Q: What is the starting design, and how does it sit on its target?

The target, an AsnC family transcriptional regulator from Sphingomonadaceae: MTKTDAVDLDRIDYRILRVLSSQGRSSDVAIGEEAGLSSNAVARRRRQMEESGVIAGYSADINLRRIGYGLLILVQIELASQSDRAIGEFEQAIQRCTAVSKCWFVSGDVDFLALVHVTSLEDYDETYRQELSILPNVAKIRSSFVLRRVLDRATPPSAIKY

The starting binder: SSKRAKEFYKKAEKTLKLIKEAKKPDPKKPLHIMLAENLISQVKEEEKRAEASKDPEKGEEEFEEALDSAAEILDQFVEYAKKLAQ

In silico complex, binder last:
């Protein structure tokens, strides 16, 4: 893809984003203290980035393991057909799978990857039977347990320049 | 360790056999068999990766972490096998 939708950000904008990427509840004053900026400069630029969509929103980073959702399953899905219609029907249906946190259309041996969060094997059996096995146009589903979580970042450090 | 891995495989294969041979009908059984087989395969793959590691201490540490997770999952298969035996 091109850079046609990219917003030009300067060094000061990136300083603000660096603080926010790990401290999303930070006030403009706190960001200014950490980034070496006045609170007024932070406020103006933060608002601009929110209005432009550079800052898409704020949410808590919920530790699913601590609330009982400790079983993470990577689901590989192969469709029976690669037609635009088959892909679209699948994509629409998986929006309704409430145990799925992420789903990607990918290149390679499979068509989709999904992350499924459940509390137990019994919960996964329920999710599989009621939500996954009924997805349209599916030829094959492979479920793999996530045994180690090597890295989990919302924003890669390389994207925050300067 | 190799010893922990052998203990895991022995327990997992025993549990899988109990699930497969249980006479009690259960519509959940085919999925549980498939998932247990996948878990065993995943642990074997993690063991191969650890054995190929250029940093043996780190490789062993990572494999032990995977084994801990797999053992917790395996305990749930054991509980399922017990339900089938009731």
């Amino acid at each position: 893809m091109t850079k046609t939708d990219a917003v030009d950000l300067d060094r000061i904008d990136y300083r603000i984003l660096r603080v926010l990427s790990s401290q999303g509840r930070s006030s403009d004053v706190a960001i200014g203290e950490e980034a070496g900026l006045s609170s007024n400069a932070v406020a103006r630029r933060r608002r601009q980035m929110e209005e432009s969509g550079v800052i898409a929103g704020y949410s808590a980073d919920i530790n699913l393991r601590r609330i009982g959702y400790g079983l993470l399953i990577l689901v590989q899905i192969e469709l029976a057909s690669q037609s635009d219609r088959a892909i679209g029907e699948f994509e629409q249906a998986i929006q309704r799978c409430t145990a799925v946190s992420k789903c990607w259309f990918v290149s390679g041996d499979v068509d989709f990857l999904a992350l499924v969060h459940v509390t137990s094997l019994e919960d996964y059996d329920e999710t599989y039977r009621q939500e996954l096995s009924i997805l349209p146009n599916v030829a094959k589903i492979r479920s793999s347990f996530v045994l180690r979580r090597v890295l989990d970042r919302a924003t890669p450090p390389s994207a925050i320049k300067y | 360790s190799s010893k922990r891995a052998k203990e895991f495989y022995k327990k997992a294969e025993k549990t899988l056999k109990l699930i497969k041979e249980a006479k009690k009908p259960d519509p959940k059984k085919p999925l549980h068999i498939m998932l247990a087989e996948n878990l065993i395969s995943q642990v074997k793959e993690e063991e191969k990766r650890a054995e190929a590691s250029k940093d043996p201490e780190k490789g062993e540490e990572e494999f032990e972490e995977a084994l801990d997770s797999a053992a917790e999952i395996l305990d749930q298969f054991v509980e399922y096998a017990k339900k089938l035996a009731q």

A: It is an 86-residue minibinder whose second and third helices lie across a target helix, around L121 to Y128, and a strand and loop, from S143 to R148. Binder residues L35, L39, I73 and F77 gather around the target's F145. All structures and binding effects here are computed, and none has been tested experimentally.

Q: The binder's E62, in helix 3, forms a salt bridge with the target's R148. Would the E62N variant lose grip?

A: No, its predicted grip stays about the same. Asparagine hydrogen-bonds to R148, which may make up for the lost charge. The starting design remains the running best.

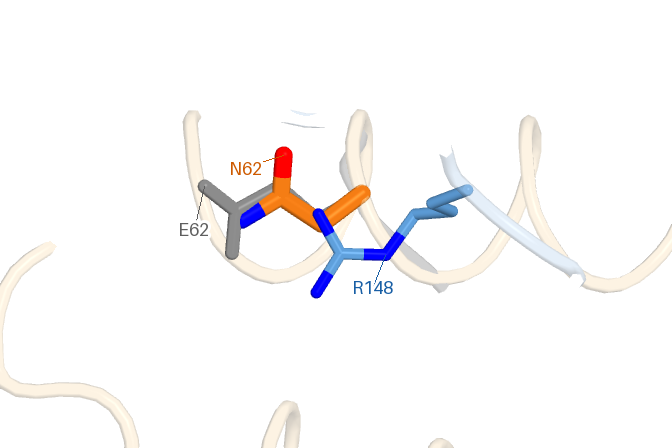
E62N beside R148, with the old side chain gray, the new one orange and target residues blue. Throughout, dashed lines are the polar contacts of just the one model drawn; the text follows the consensus of the predictions, so the two can differ.

Q: Binder K28, in helix 2, rests against target D125, while A81, in helix 3, has no steady contact. What happens to affinity with K28T/A81P?

A: Predicted affinity falls sharply. T28 touches D125 and R129, and P81 makes no lasting contact. Losing a positive charge near D125 could hurt, as could putting proline in a helix.

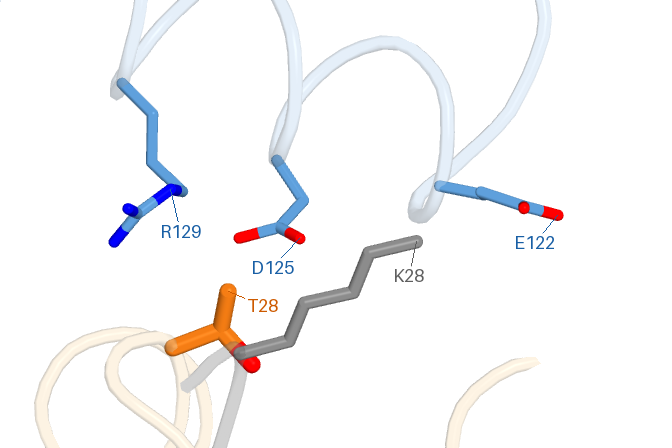
K28T with target E122, D125 and R129.

Q: Binder Q42, in helix 2, lies against target S144 and F145 and hydrogen-bonds to the F145 backbone. Is Q42F better, worse or the same as the running best?

A: Far worse, by prediction. The model cannot place this binder reliably. Phenylalanine cannot make that hydrogen bond, and its bulk may crowd the strand.

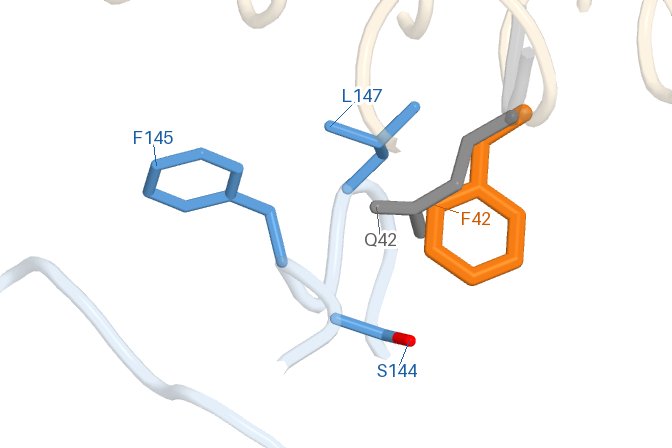
Q42F with target S144, F145 and L147.

Q: Binder N38, a turn earlier, hydrogen-bonds to the backbone of target S143. Is N38T expected to enhance or reduce affinity?

A: It is expected to enhance it, and becomes the running best. T38 only grazes S143 and S144, while binder A66 gains contact with target L147. The helices may settle differently, though the contacts do not clearly explain the gain.

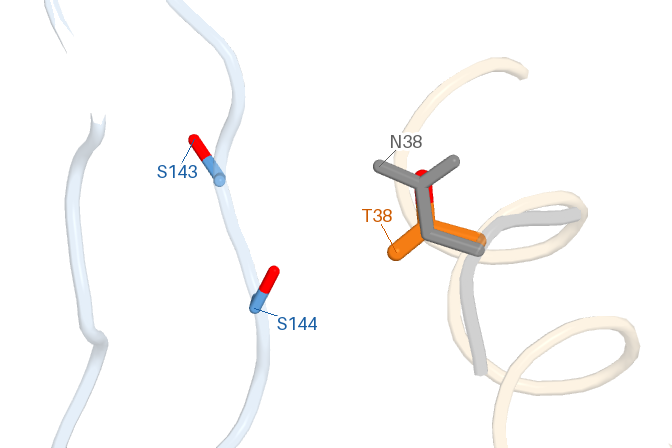
N38T with target S143 and S144.

Q: With T38 carried forward, Q42 still bonds to the target's F145 backbone. Would Q42V loosen the grip?

A: Yes, the predicted grip loosens greatly. V42 and binder A70 touch target L147, but position 42 loses S144 and F145. Since small and large hydrophobic replacements both fare badly, the hydrogen bond probably matters.

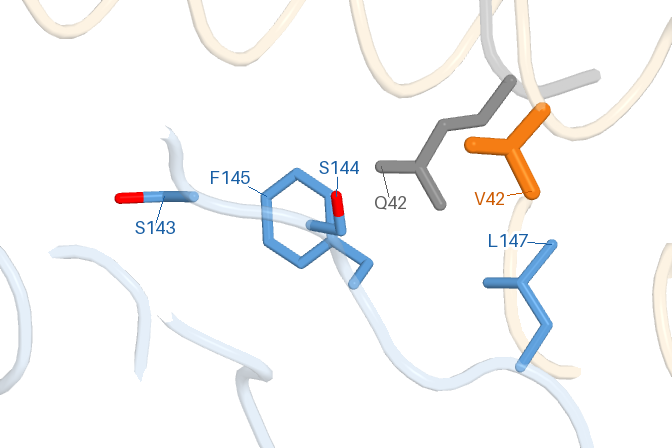
Q42V with target S143, S144, F145 and L147.

Q: What happens if E62N replaces the salt bridge to target R148, now alongside T38?

A: Predicted affinity holds about steady, so E62 stays. N62 again hydrogen-bonds to R148, and binder R49 no longer sits near that like charge. A neutral partner seems sufficient.

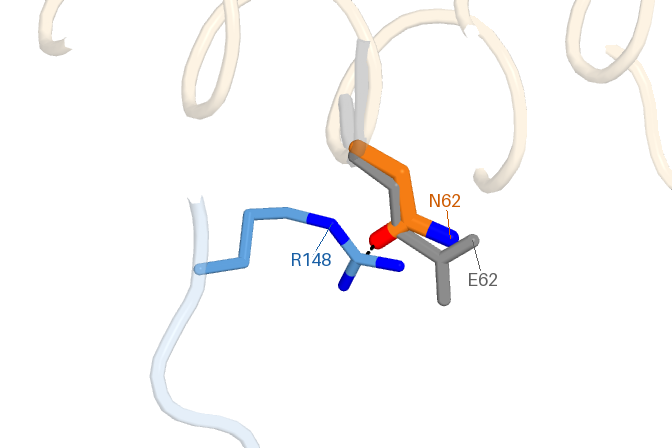
E62N with target R148.

Q: Binder L35, in helix 2, touches target Y124 and F145. S69, in helix 3, touches target L147 and hydrogen-bonds to its backbone. How does L35F/S69I compare with the running best?

A: It is predicted to be far worse. F35 adds L121 and Y128 to its contacts, but I69 loses the hydrogen bond and binder L31 leaves D125. Crowding by the ring or the missing hydroxyl could be responsible.

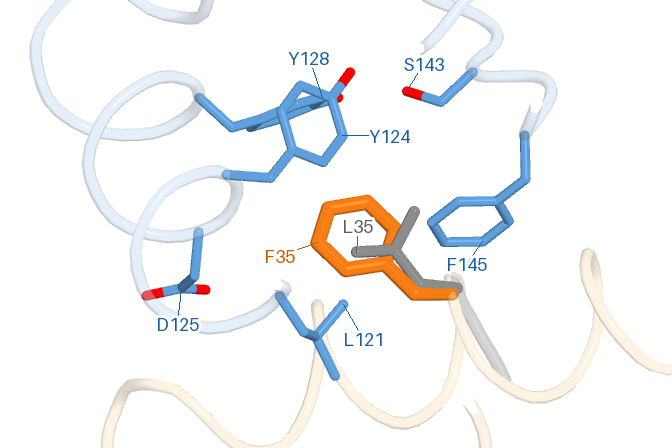
L35F with target L121, Y124, Y128 and F145.

Q: Binder T38 grazes the target strand, and I73, in helix 3, nestles against target L71 and F145. Is T38N/I73K expected to enhance or reduce affinity?

A: It is expected to reduce it greatly. N38 regains its bond to S143, and K73 touches L71, F145 and L147, but binder Q42 loses its snug contact with the strand and E62 its salt bridge. Undoing N38T presumably costs something, and burying a charge among hydrophobic residues probably adds to it.

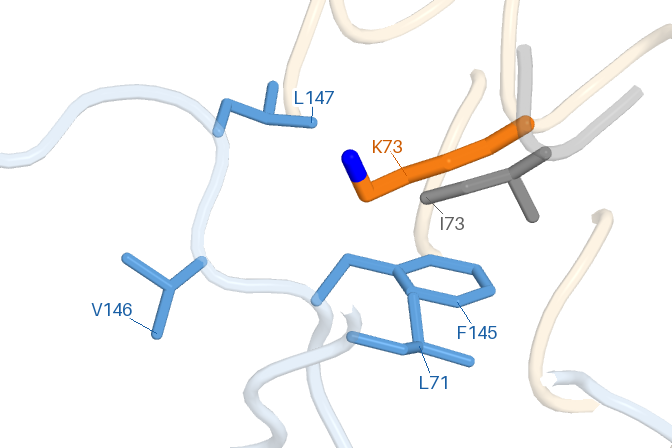
I73K with target L71, F145 and L147.

Q: Binder K54 sits in a loop with no steady target contact, and S69 bonds to the target's L147 backbone. Would K54S/S69T lose grip?

A: No, the modelled grip is about the same, and neither mutation is kept. S54 stays off the target, and binder K83 gains a salt bridge to E122. T69 retains the backbone bond, presumably because threonine also has a hydroxyl.

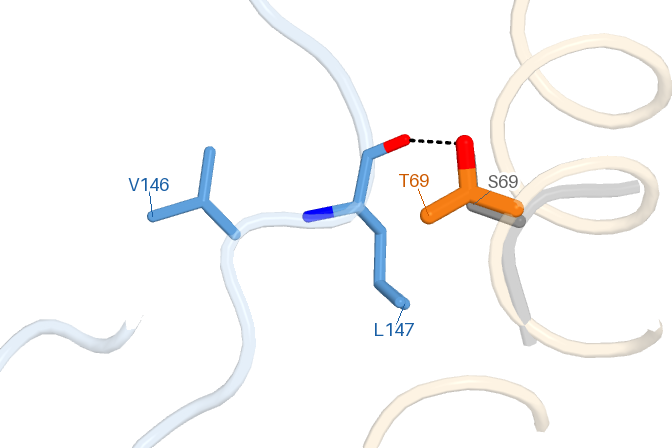
S69T with target V146 and L147.

Q: Binder F77, in helix 3, leans on target L121 and F145. What does F77W do to affinity?

A: Predicted affinity falls. W77 touches the same residues and binder I73 reaches L121, but binder H32 loses D125. The larger ring may nudge helix 2 out of place.

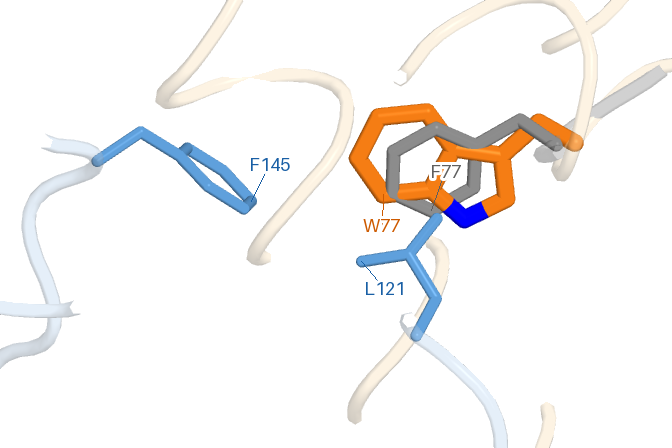
F77W with target L121 and F145.

Q: Binder L31, in helix 2, lies against target D125 and Y128, and E62 pairs with R148. Is L31A/E62D better, worse or the same?

A: Worse, according to the prediction. D62 keeps the salt bridge and binder E46 gains one to R148. However, A31 loses steady contact, and binder K28 loses a salt bridge it makes to E122 in the running best. The lost leucine contacts are a plausible cause, though untested alone.

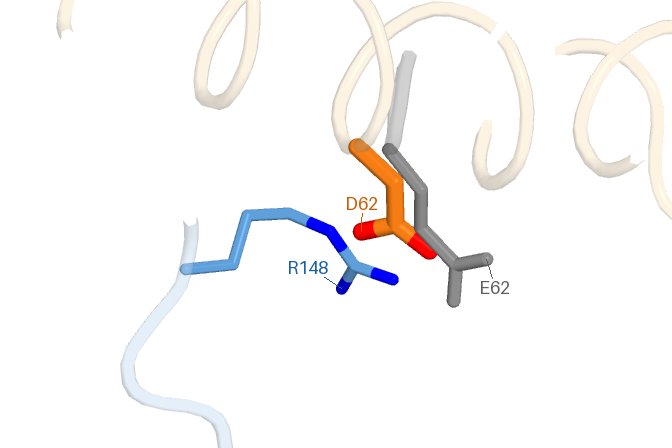
E62D with target R148.

Q: Binder K10, in helix 1, has no steady target contact. Is K10A expected to enhance or reduce affinity?

A: It is expected to do neither, and is not kept. A10 is also away from the target, which likely explains this, although binder K83 pairs with E122 and R49 moves away from R148.

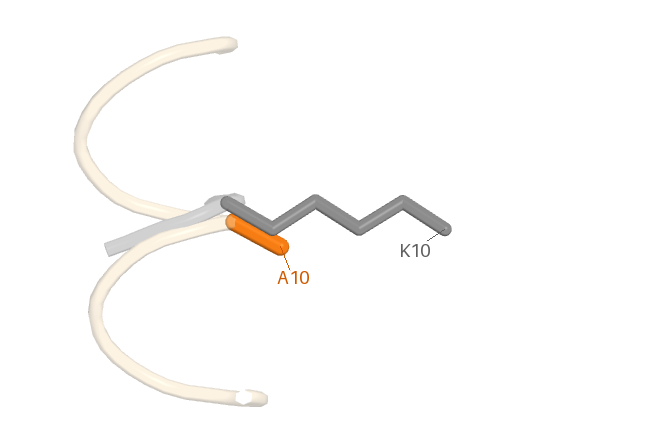
K10A, with no target residue close enough to draw.

Q: Binder L31 touches target D125 and Y128, while R49, in helix 2, sits near the like-charged R148. Would L31A/R49E lose grip?

A: Yes, the predicted grip loosens greatly. Neither new residue holds a target contact. Binder H32 bonds to D125 and E46 pairs with R148, but K28 again loses E122. Both L31A variants decline, which points toward the leucine, though R49E may contribute.

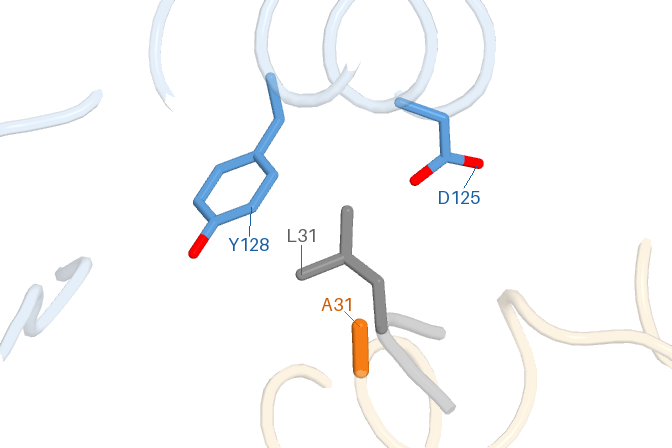
L31A with target D125 and Y128.

Q: Binder K28 pairs with target E122 and touches D125, and F77 meets L121 and F145. What happens with K28Y/F77H?

A: Computed affinity falls. Y28 turns to Y128 and R129, H77 keeps only L121, and binder L31 loses D125. Giving up the salt bridge or making position 77 more polar could each explain it.

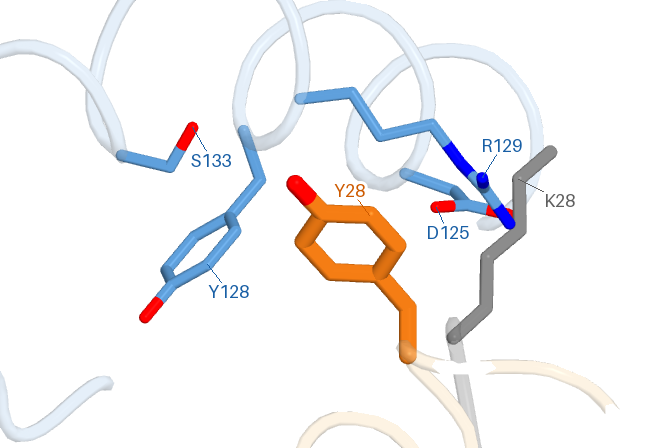
K28Y with target D125, Y128, R129 and S133, the old binder overlaid on the new pose.

Q: Binder L35 touches target Y124 and F145, and L39, a turn along, also meets F145. How does L35R/L39N compare with the running best?

A: It is predicted to be far worse, and no dependable binding arrangement emerges. Charged and polar side chains probably suit this aromatic patch poorly, though their effects cannot be separated.

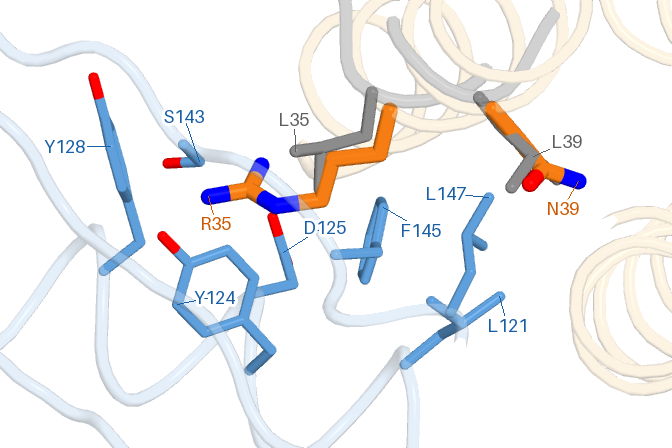
L35R/L39N with target residues including Y124, Y128 and F145.

Q: Binder P27, in a loop, hydrogen-bonds through its backbone to target R129. Is P27V expected to enhance or reduce affinity?

A: Neither is expected, so proline stays. V27 only brushes R129, suggesting that this bond at the rim contributes little.

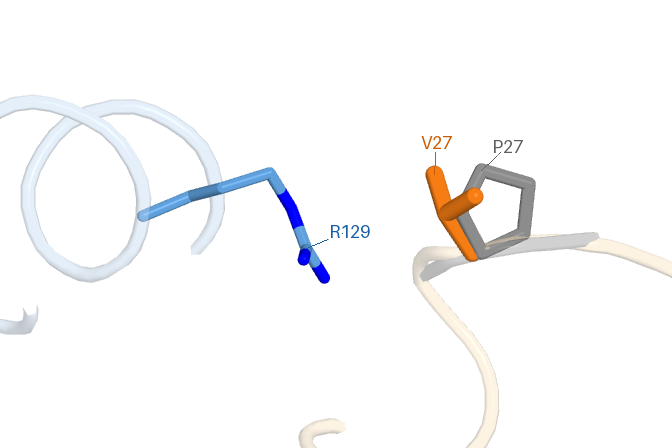
P27V with target R129.

Q: In helix 2, binder H32 touches target L121 and D125, and M34 just skims Y128. Would H32F/M34I lose grip?

A: No, its predicted grip tightens, making it the running best. F32 lies against L121, E122 and D125, while I34 has no steady contact. Binder K28 now rests against E122, and I73 reaches L121. Phenylalanine may cover L121 better than histidine, but M34I could also contribute.

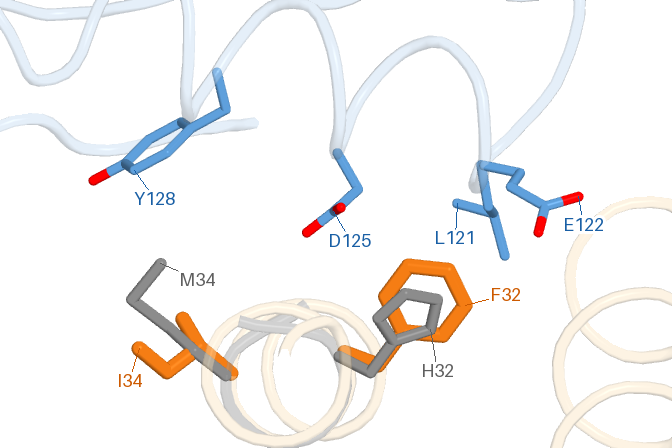
H32F/M34I with target L121, E122, D125 and Y128.

Q: In that design, E62 still pairs with target R148, and binder Y80, in helix 3, has no steady contact. What happens with E62N/Y80F?

A: Predicted affinity holds about steady, and neither mutation is kept. N62 once more hydrogen-bonds to R148, apparently an adequate substitute, and F80 stays off the target.

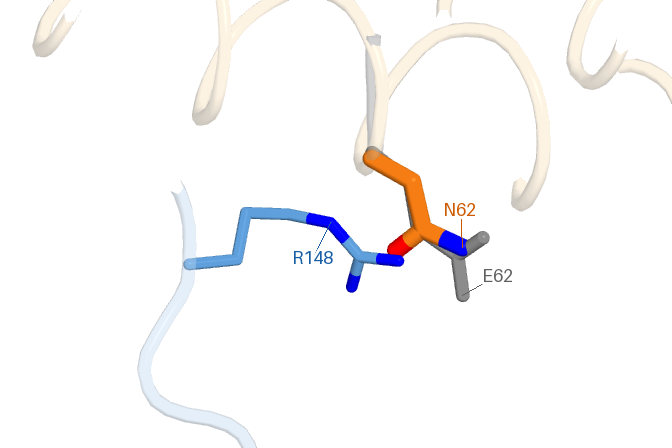
E62N with target R148.

Q: Which design is best overall?

A: The one carrying H32F/M34I/N38T. It is predicted to bind better than the start, with a confidently modelled interface.

Its sequence: SSKRAKEFYKKAEKTLKLIKEAKKPDPKKPLFIILAETLISQVKEEEKRAEASKDPEKGEEEFEEALDSAAEILDQFVEYAKKLAQ

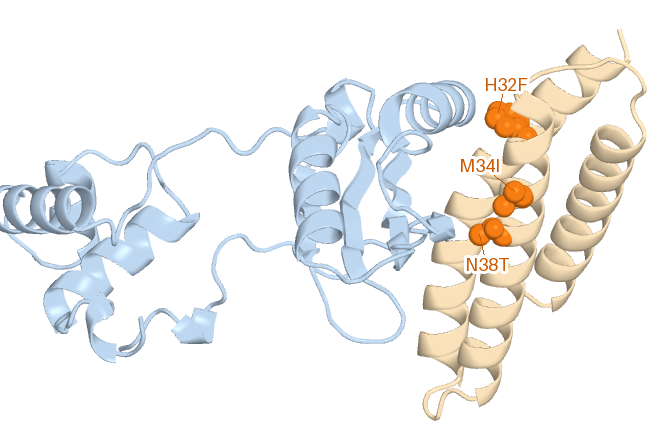
The final complex, with the target pale blue, the binder pale orange and the changed side chains as orange spheres.

Q: What does this target want from a binder?

A: The predictions favor a hydrophobic center that fits the target's L71, L121, Y124, Y128 and F145. The binder supplies leucines at 31, 35 and 39, isoleucine at 73 and phenylalanine at 77, with phenylalanine at 32 favored in company with I34. Much of this evidence comes from paired mutations.

Beside that center, they favor hydrogen bonds to the target backbone, from glutamine at 42 to F145 and from serine or threonine at 69 to L147. Q76 also bonds to the L121 backbone, but is never varied. At 38, threonine is preferred despite giving up such a bond. At the edges, lysine at 28 seems to suit the acidic E122 and D125, while either glutamate or asparagine at 62 can partner R148.

The predictions argue against hydrophobic replacements for Q42 and tryptophan at 77. Less conclusively, they also discourage charged or polar residues in the center, extra bulk at 35, alanine at 31 and proline within helix 3.